# Mutating a nanobody against a Gilvibacter ribosomal subunit interface protein

The target is a ribosomal subunit interface protein from Gilvibacter, possibly a single domain of it.

Target sequence: MRINYEYHDVASSEVLENFTQNKVQHILKRSDRITGVDVYFKVNDAQLARDRMTAGIRVELPGETLFAEAVNDEFQKSVAQATDELLVQLEKYKAKSANH

Starting nanobody, numbered sequentially along the chain: QVQLVESGGGLVQAEGSLRLSCLVSGDEFDYLLMGWYRQAPGKQREFVARIASESKIKYADSVRGRFTISKDNSKKTLYLQMGSLQPEDTAVYYCRLLDLYSYWGQGTQVTVSS

The predicted pose of the binder on its target:
């Protein structure tokens, strides 16, 4: 499945996309009903000591859109955290779907 | 593995100029974001300027119009041209590089006397 990437005020990065693809693959392995994945990266303006690195991930499912966003001092931490949150949401979606 | 060597700091009079350099060791100079930060005594480190590309440059409001960030890929060097320096610009200046991880320099002292 192709992931759509969007970059806000940062350069694109093949290394970051490869890392993110590997993390998202863990989500994709948990459901064959996922129809799309969108990822965005942005750097929030520094209000204090350092830039904040935001990653947001949207996962499309029949009848549902799952979304997680995380902010850390590095993009890979934000991707990992957002992915972990999405796995929790996906299990809840699967449990609701399985009652039939 | 990646080392950042900052230089160009020092003592300068108000209204003076300095040019900071950040030389990057390693084989690649392909980073998502490169920037300068500073920390004055007793204060938190603050953003000064960042560059992702020639069209994606951002400055803190306090330095806009006085400082210019640039890079030279062939020399693997990030620059900060600082003009119209004021005593409140006194700080340790750090360069930062970002790809999958962040890398920070050890800092260079800039002191602006009145």

Every structure and effect on binding described here is computed, so each is a plausible estimate and not an experimental measurement.

## Round 1

Mutating the nanobody's arginine 50 to glycine and leucine 98 to serine is predicted to be deleterious. In the starting design, Arg50 in CDR2 forms salt bridges with target Asp45 and Asp51, while Leu98 in CDR3 rests against target Met53 and Phe75. The variant has no reliable binding pose. Losing either the charge pairing or the hydrophobic contact could be responsible, and the starting design remains the incumbent.

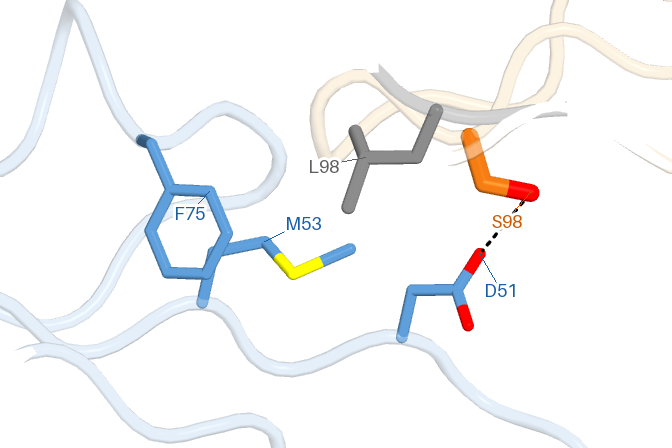
Leucine 98 to serine near target Asp51, Met53 and Phe75, with the old side chain gray, the new one orange and target residues blue. These views use one predicted model apiece and draw its polar contacts as dashes; the text counts only contacts that most of the models share.

## Round 2

Lysine 56 to isoleucine, together with aspartate 99 to phenylalanine, is predicted to impair binding. Lys56 in CDR2 lies against target Asp9 and hydrogen bonds to the backbone of target Val10, a bond isoleucine's side chain cannot make. Asp99 in CDR3 has no lasting contact to lose, though a phenyl ring may be hard to accommodate there. The variant cannot be placed with confidence, and both mutations are dropped.

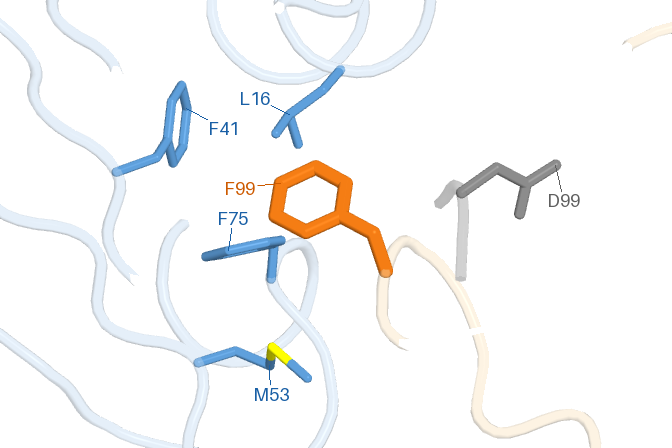
Aspartate 99 to phenylalanine, overlaid on the earlier design's pose, with target Leu16, Phe41, Met53 and Phe75.

## Round 3

The pairing of arginine 50 to tryptophan with tyrosine 101 to serine is computed to be unfavorable. Tryptophan cannot reproduce the salt bridges to target Asp45 and Asp51, and serine lacks the ring that Tyr101 in CDR3 lays against target Gln76. With the pose now uncertain, neither loss can be singled out. The incumbent stays.

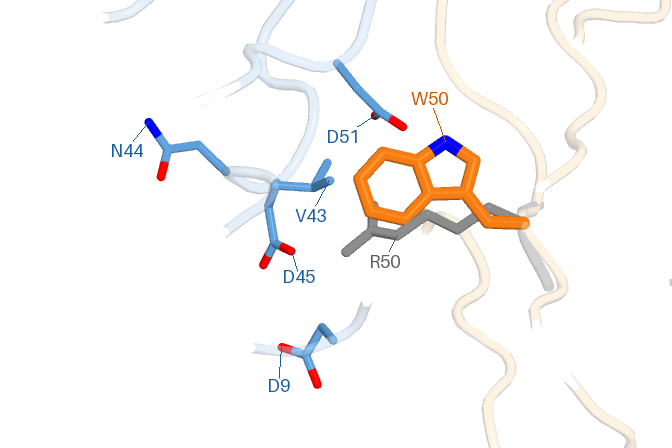
Arginine 50 to tryptophan, superimposed on the earlier design's pose, with target Val43, Asp45 and Asp51.

## Round 4

Phenylalanine 29 to threonine, combined with aspartate 99 to glycine, is predicted to be beneficial. Position 29 in CDR1 has no persistent target contact before or after, and Gly99 only grazes target Phe75.

The gains appear next door. The nanobody's Asp30 now hydrogen bonds to target Ser13 and the backbone of target Val15, and also leans on Val15, while its Leu32 loses touch with target Ser12. Smaller side chains may let the loops settle differently, although neither mutation can take the credit alone. This variant becomes the incumbent.

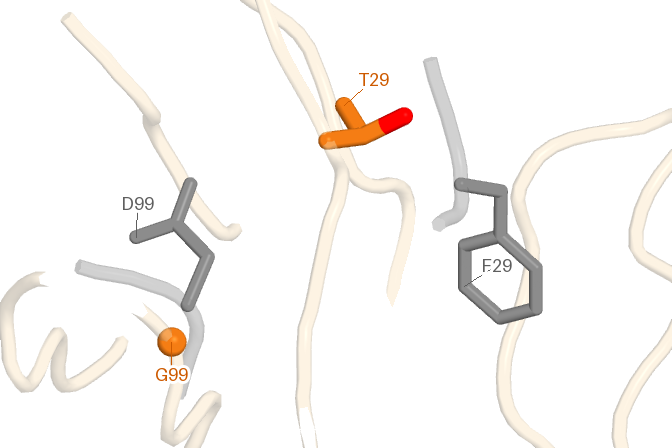
Aspartate 99 to glycine and phenylalanine 29 to threonine, with no target residue near enough to be drawn.

## Round 5

Changing both leucine 100 and serine 102 to tyrosine is predicted to be severely damaging. In the incumbent, Leu100 in CDR3 nestles against the target's helical residues Val15, Leu16, Phe19 and Gln76, and shares a backbone hydrogen bond with Gln76. Ser102, in the same loop, makes a backbone hydrogen bond to target Glu74. No dependable pose survives, perhaps because large rings crowd a loop that runs so close to the target. The pair is discarded.

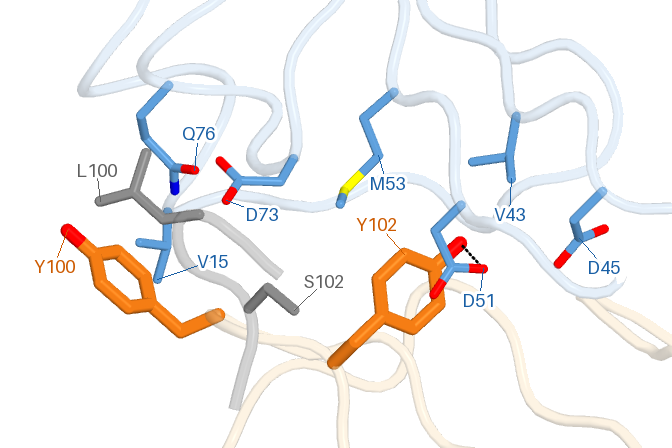
Leucine 100 to tyrosine and serine 102 to tyrosine, with target Val15, Met53, Asp73 and Gln76.

## Round 6

Serine 102 to glutamate, on its own, is predicted to be strongly deleterious. Glutamate could in principle keep the backbone hydrogen bond to target Glu74, yet the complex no longer has a well-defined pose. The longer side chain may not fit, and it brings negative charge toward target Asp73 and Glu74. Serine is retained.

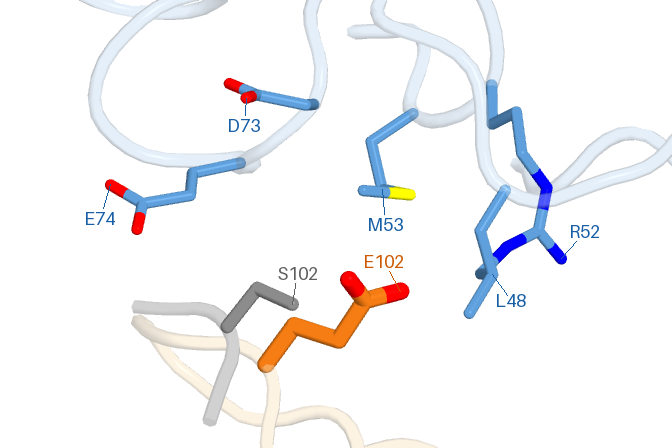
Serine 102 to glutamate, with target Arg52, Met53, Asp73 and Glu74.

## Round 7

Leucine 32 to isoleucine, with tyrosine 101 to phenylalanine, is computed to be unfavorable. In CDR1, Ile32 keeps leucine's contacts with target Val10, Ser13, Leu16 and Phe75 and its backbone hydrogen bond with target Ala11, but no longer reaches target Tyr7. Phe101 meets target Glu74 and Gln76 just as tyrosine does, and the nanobody's Lys56 regains its bond to the target Val10 backbone. These modest shifts do not clearly explain the result. The incumbent is unchanged.

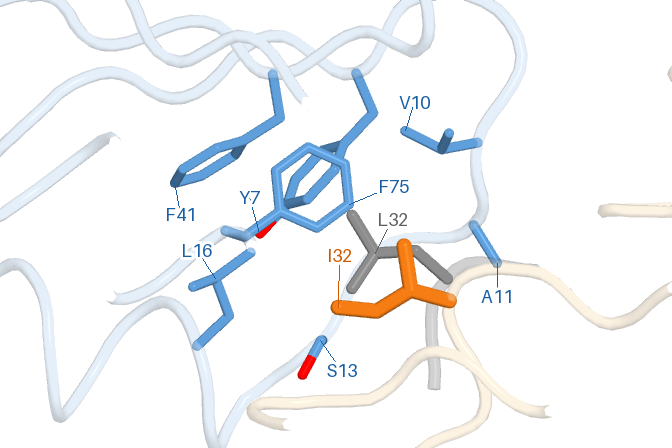
Leucine 32 to isoleucine, with target Tyr7, Val10, Ala11, Leu16 and Phe75.

## Round 8

Serine 102 to histidine is predicted to impair binding severely. The incumbent's backbone hydrogen bond to target Glu74 gives way to an uncertain pose. Histidine is not acidic, so charge repulsion cannot account for both this result and that of glutamate. Limited room is the simpler inference, and Ser102 stays.

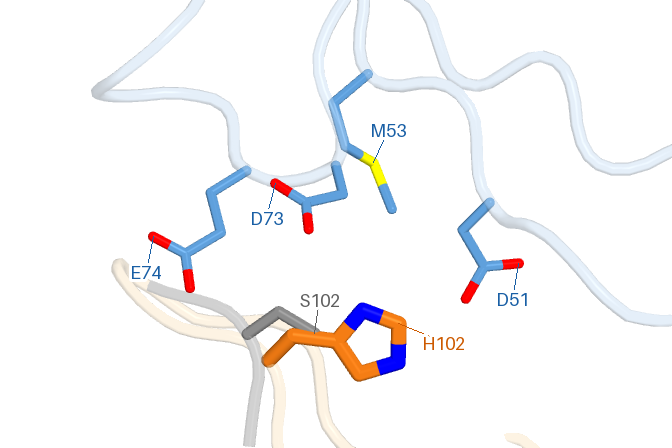
Serine 102 to histidine, with target Asp51, Met53, Asp73 and Glu74.

## Round 9

Leucine 98 to valine is predicted to improve binding. The incumbent's Leu98 touches only target Met53, whereas Val98 meets both Met53 and Phe75. Elsewhere on the nanobody, Arg96 and Ser102 gain hydrogen bonds to the backbone of target Asp73, and Lys56 gains one to that of target Val10.

Valine is still hydrophobic, but it branches at the beta carbon, next to the backbone. That shape may seat CDR3 more snugly against the target. This mutation stands alone, so the credit is its own, and Val98 joins the incumbent.

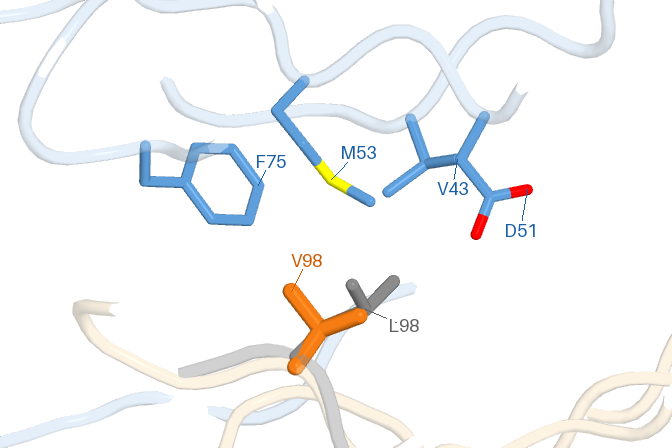
Leucine 98 to valine, with target Val43, Asp51, Met53 and Phe75.

## Round 10

Together, leucine 32 to tryptophan and leucine 100 to methionine are computed to be highly unfavorable. Leu32 sits among target Tyr7, Val10, Ser13, Leu16 and Phe75, and Leu100 covers the neighboring patch around target Val15 and Phe19. The variant has no trustworthy pose. Tryptophan may overfill its site, or flexible methionine may fit less well than leucine. Both leucines are kept.

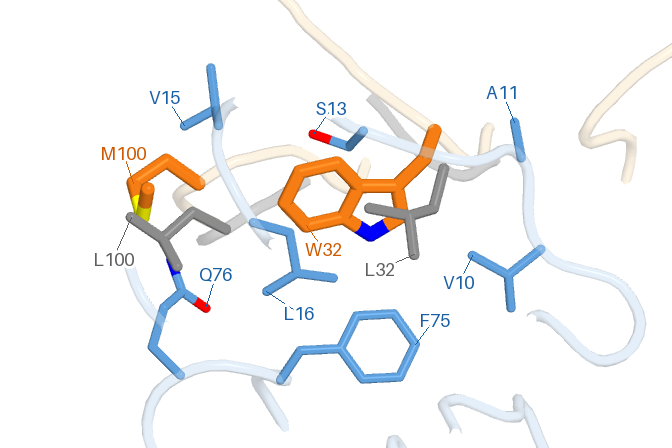
Leucine 32 to tryptophan and leucine 100 to methionine, with target Val10, Val15, Leu16, Phe75 and Gln76.

## Round 11

Leucine 32 to tyrosine, again with leucine 100 to methionine, is predicted to be very damaging. The pose is once more unresolved. A ring at position 32 might push CDR1 away from its backbone hydrogen bond with target Ala11. However, this round and the previous one share Met100, which could explain both results by itself. The incumbent holds.

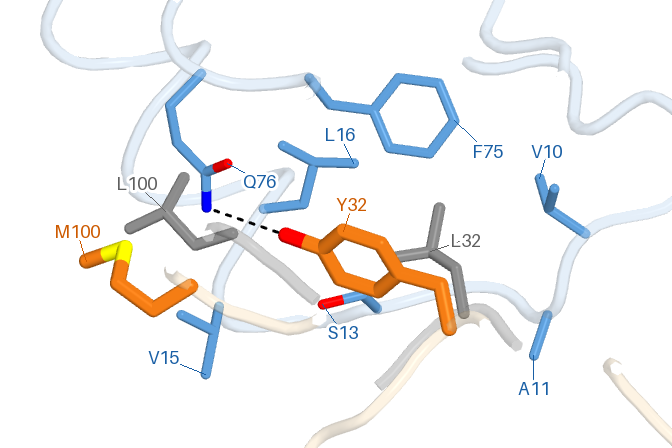
Leucine 32 to tyrosine and leucine 100 to methionine, with target Ala11, Ser13, Val15, Leu16 and Phe75.

## Round 12

Mutating alanine 52 to arginine and arginine 96 to aspartate is predicted to be strongly deleterious. Ala52 in CDR2 fits against target Val10 and Ala11, where a long side chain may lack room. Arg96 in CDR3 forms a salt bridge with target Asp51 and hydrogen bonds to the target Asp73 backbone, so aspartate would turn attraction into repulsion. Either change could explain why no convincing pose emerges, and neither is kept.

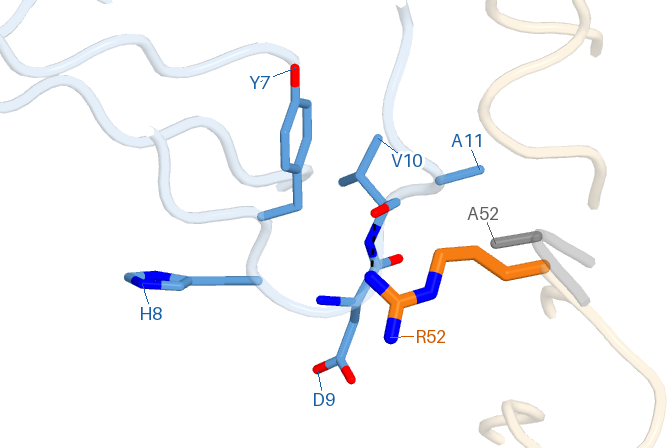
Alanine 52 to arginine, with target Asp9, Val10 and Ala11.

## Round 13

Tyrosine 101 to glutamate, alongside serine 102 to aspartate, is predicted to impair binding greatly. Tyr101 lies across target Glu74 and Gln76, and Ser102 hydrogen bonds to the backbone of target Asp73. The variant cannot be positioned reliably. It removes a ring, enlarges position 102 and aims negative charge at an acidic target loop, any of which could hurt. The incumbent stands.

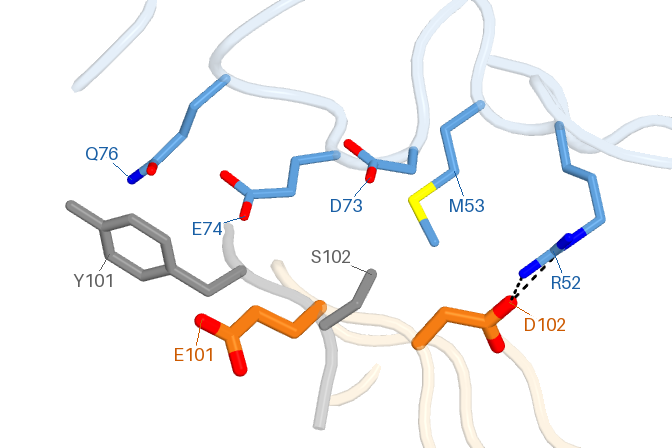
Serine 102 to aspartate and tyrosine 101 to glutamate, with target Met53, Asp73, Glu74 and Gln76.

## Round 14

Aspartate 30 to glutamate is computed to be unfavorable. Asp30 in CDR1 hydrogen bonds to target Ser13 and to the backbone of target Glu14 and Val15. This resembles a helix cap, in which a carboxylate accepts bonds from the exposed amides of a helix's first turn.

Glu30 keeps those backbone bonds, but loses the Ser13 bond and the packing against Val15, and its charge comes close to that of target Glu14. The nanobody's Ser102 picks up a backbone bond to target Glu74, apparently too little to compensate. The shorter aspartate is retained.

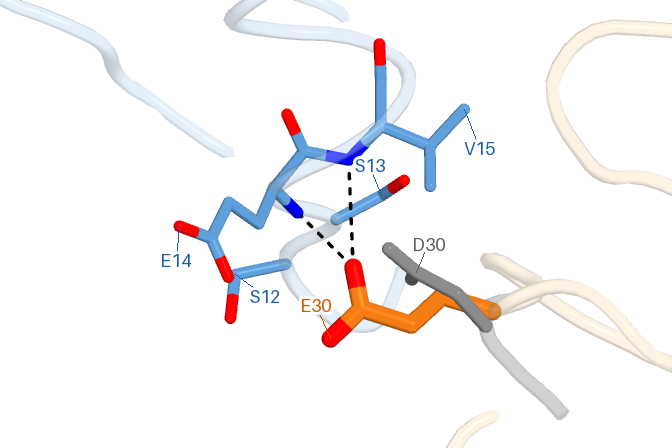
Aspartate 30 to glutamate, with target Ser12, Ser13, Glu14 and Val15.

## Round 15

The combination of alanine 52 to leucine and tyrosine 101 to asparagine is predicted to be severely damaging. Leucine adds bulk where alanine meets target Val10 and Ala11, while asparagine removes the aromatic surface facing target Glu74 and Gln76. The pose becomes doubtful, and the two effects cannot be separated. Both mutations are set aside.

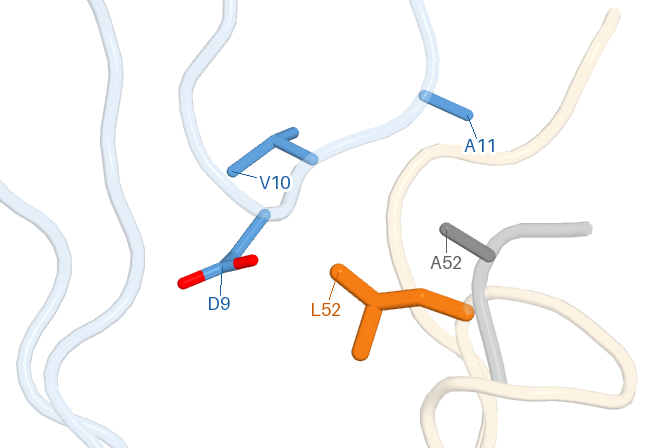
Alanine 52 to leucine, with target Asp9, Val10 and Ala11.

## Round 16

Aspartate 30 to tryptophan is predicted to be highly deleterious. Trp30 lies against target Ser13, Val15 and Leu16, but makes none of aspartate's hydrogen bonds. The nanobody's Leu100 also loses contact with target Val15 and Leu16, although its Ser102 gains a backbone bond to target Glu74.

The ring seems to take over surface that Leu100 otherwise covers, while abandoning the helix cap. Glutamate, which keeps part of that cap, costs less, suggesting that the hydrogen bonds matter more here than added bulk. Asp30 stays.

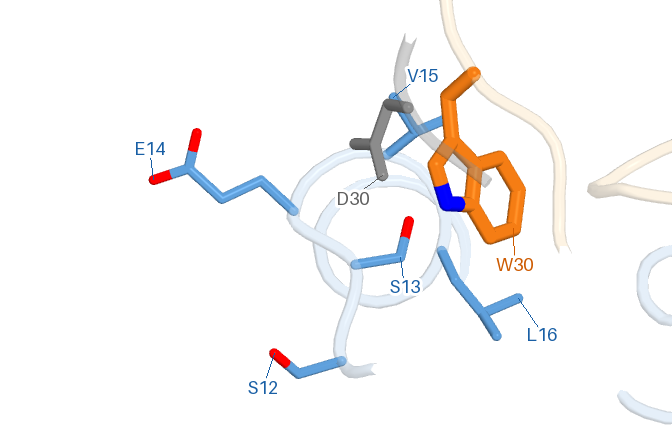
Aspartate 30 to tryptophan, with target Ser13, Glu14, Val15 and Leu16.

## Round 17

Leucine 32 to valine, with valine 98 to isoleucine, is predicted to be advantageous. Val32 gives up target Tyr7, Ser13 and Leu16, but rests against target Val10, Ala11 and Phe75 and keeps the backbone hydrogen bond with Ala11. Ile98, beta-branched like valine, still meets target Met53 and Phe75.

The nanobody's framework makes new contacts, Phe47 with target Gln47 and Trp104 with target Ala49. Meanwhile its Lys56 and Arg96 lose their bonds to the target backbone, and its Leu100 leaves target Leu16. Shrinking one side chain and enlarging the other may slightly reseat the nanobody, but the contacts do not reveal which mutation helps. Both pass into the new incumbent.

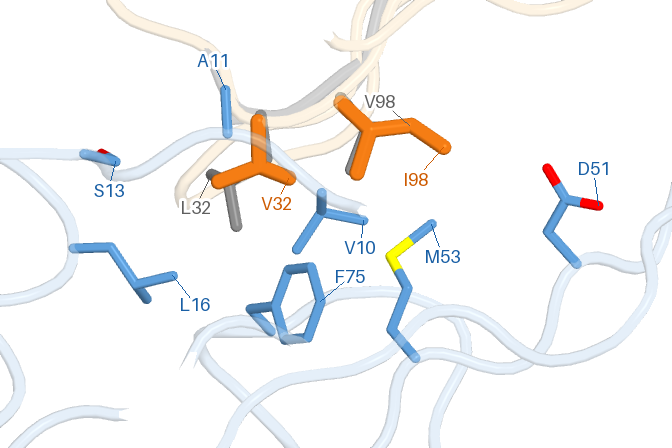
Leucine 32 to valine and valine 98 to isoleucine, with target Val10, Ala11, Met53 and Phe75.

## Round 18

Lysine 56 to leucine is predicted to impair binding. The incumbent's Lys56 lies against target Asp9, which Leu56 only brushes. Even without a defined salt bridge, a long, positive side chain probably suits this acidic neighbor better than a hydrophobic one, in keeping with the isoleucine variant of round 2. Lysine is kept.

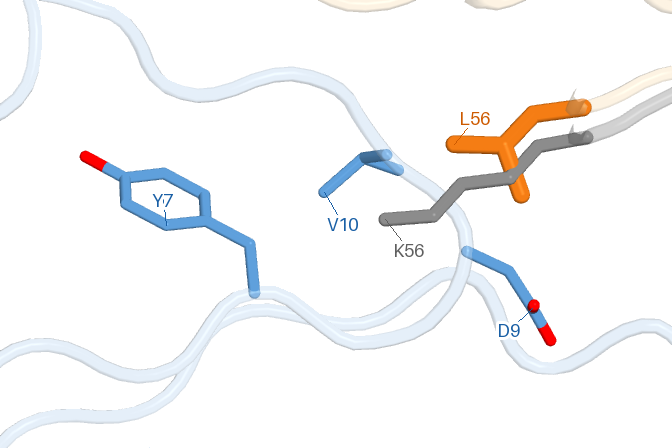
Lysine 56 to leucine, with target Tyr7, Asp9 and Val10.

## Round 19

Arginine 50 to tyrosine, paired with tyrosine 101 to asparagine, is computed to be strongly unfavorable. In this incumbent Arg50 only skims target Val43, so broken salt bridges cannot be the explanation. Tyr101 still covers target Glu74 and Gln76, and its loss is a plausible cause, though a rigid ring at position 50 could also interfere. No credible pose is found, and the incumbent is retained.

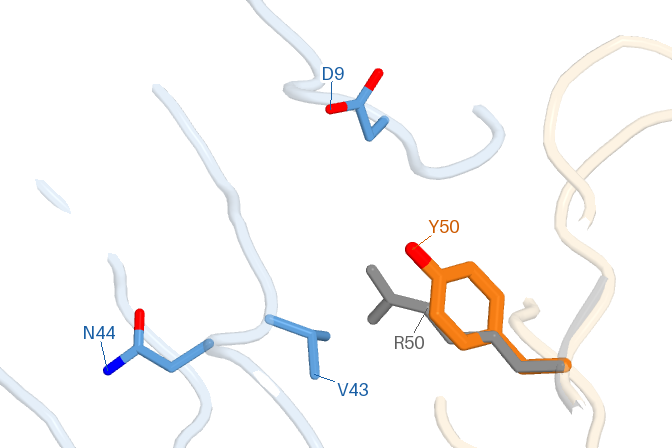
Arginine 50 to tyrosine, placed on the earlier design's pose, with target Asp9, Val43 and Asn44.

## The final design and what the target favors

The best design is the incumbent from round 17. Relative to the start, it carries phenylalanine 29 to threonine, leucine 32 to valine, leucine 98 to isoleucine and aspartate 99 to glycine. It is predicted to bind far better than the starting nanobody, with a confidently modelled interface.

Final sequence: QVQLVESGGGLVQAEGSLRLSCLVSGDETDYVLMGWYRQAPGKQREFVARIASESKIKYADSVRGRFTISKDNSKKTLYLQMGSLQPEDTAVYYCRLIGLYSYWGQGTQVTVSS

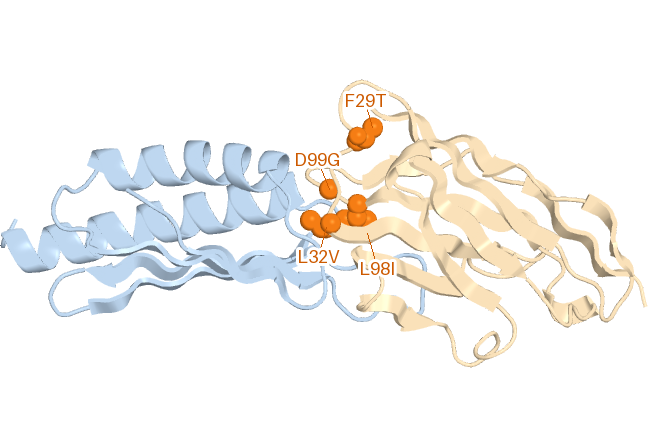
The final complex, with the target pale blue, the nanobody pale orange and side chains that differ from the start as orange spheres.

The predictions favor compact aliphatic side chains against the target's hydrophobic surface. The nanobody's Val32 meets target Val10, Ala11 and Phe75, a beta-branched residue at position 98 meets target Met53 and Phe75, and Leu100 meets target Val15, Phe19 and Gln76. Backbone hydrogen bonds from Val32 to target Ala11 and from Leu100 to target Gln76 hold these loops in place. The smaller Thr29 and Gly99 are favored as a pair, apparently indirectly.

Around that core, the predictions favor a short carboxylate at position 30 to cap the target helix at Glu14 and Val15, and positive residues at 56 and 96, facing target Asp9 and Asp51. The framework contributes too: Tyr37 hydrogen bonds to target Asp51, while Phe47, Arg45 and Trp104 meet the target loop around Gln47 and Ala49. Position 102, beside target Met53, does best as a small serine. Ala52, Arg96, Leu100 and Tyr101 also look worth keeping, though they are only ever mutated in pairs.

The clearest changes to avoid, on these predictions, are a larger residue at 102, a longer or aromatic one at 30, and a hydrophobic one at 56. Paired mutations also caution against aromatic rings at 32, bulk at 52, replacing Arg50, and new negative charge near target Asp51, Asp73 and Glu74.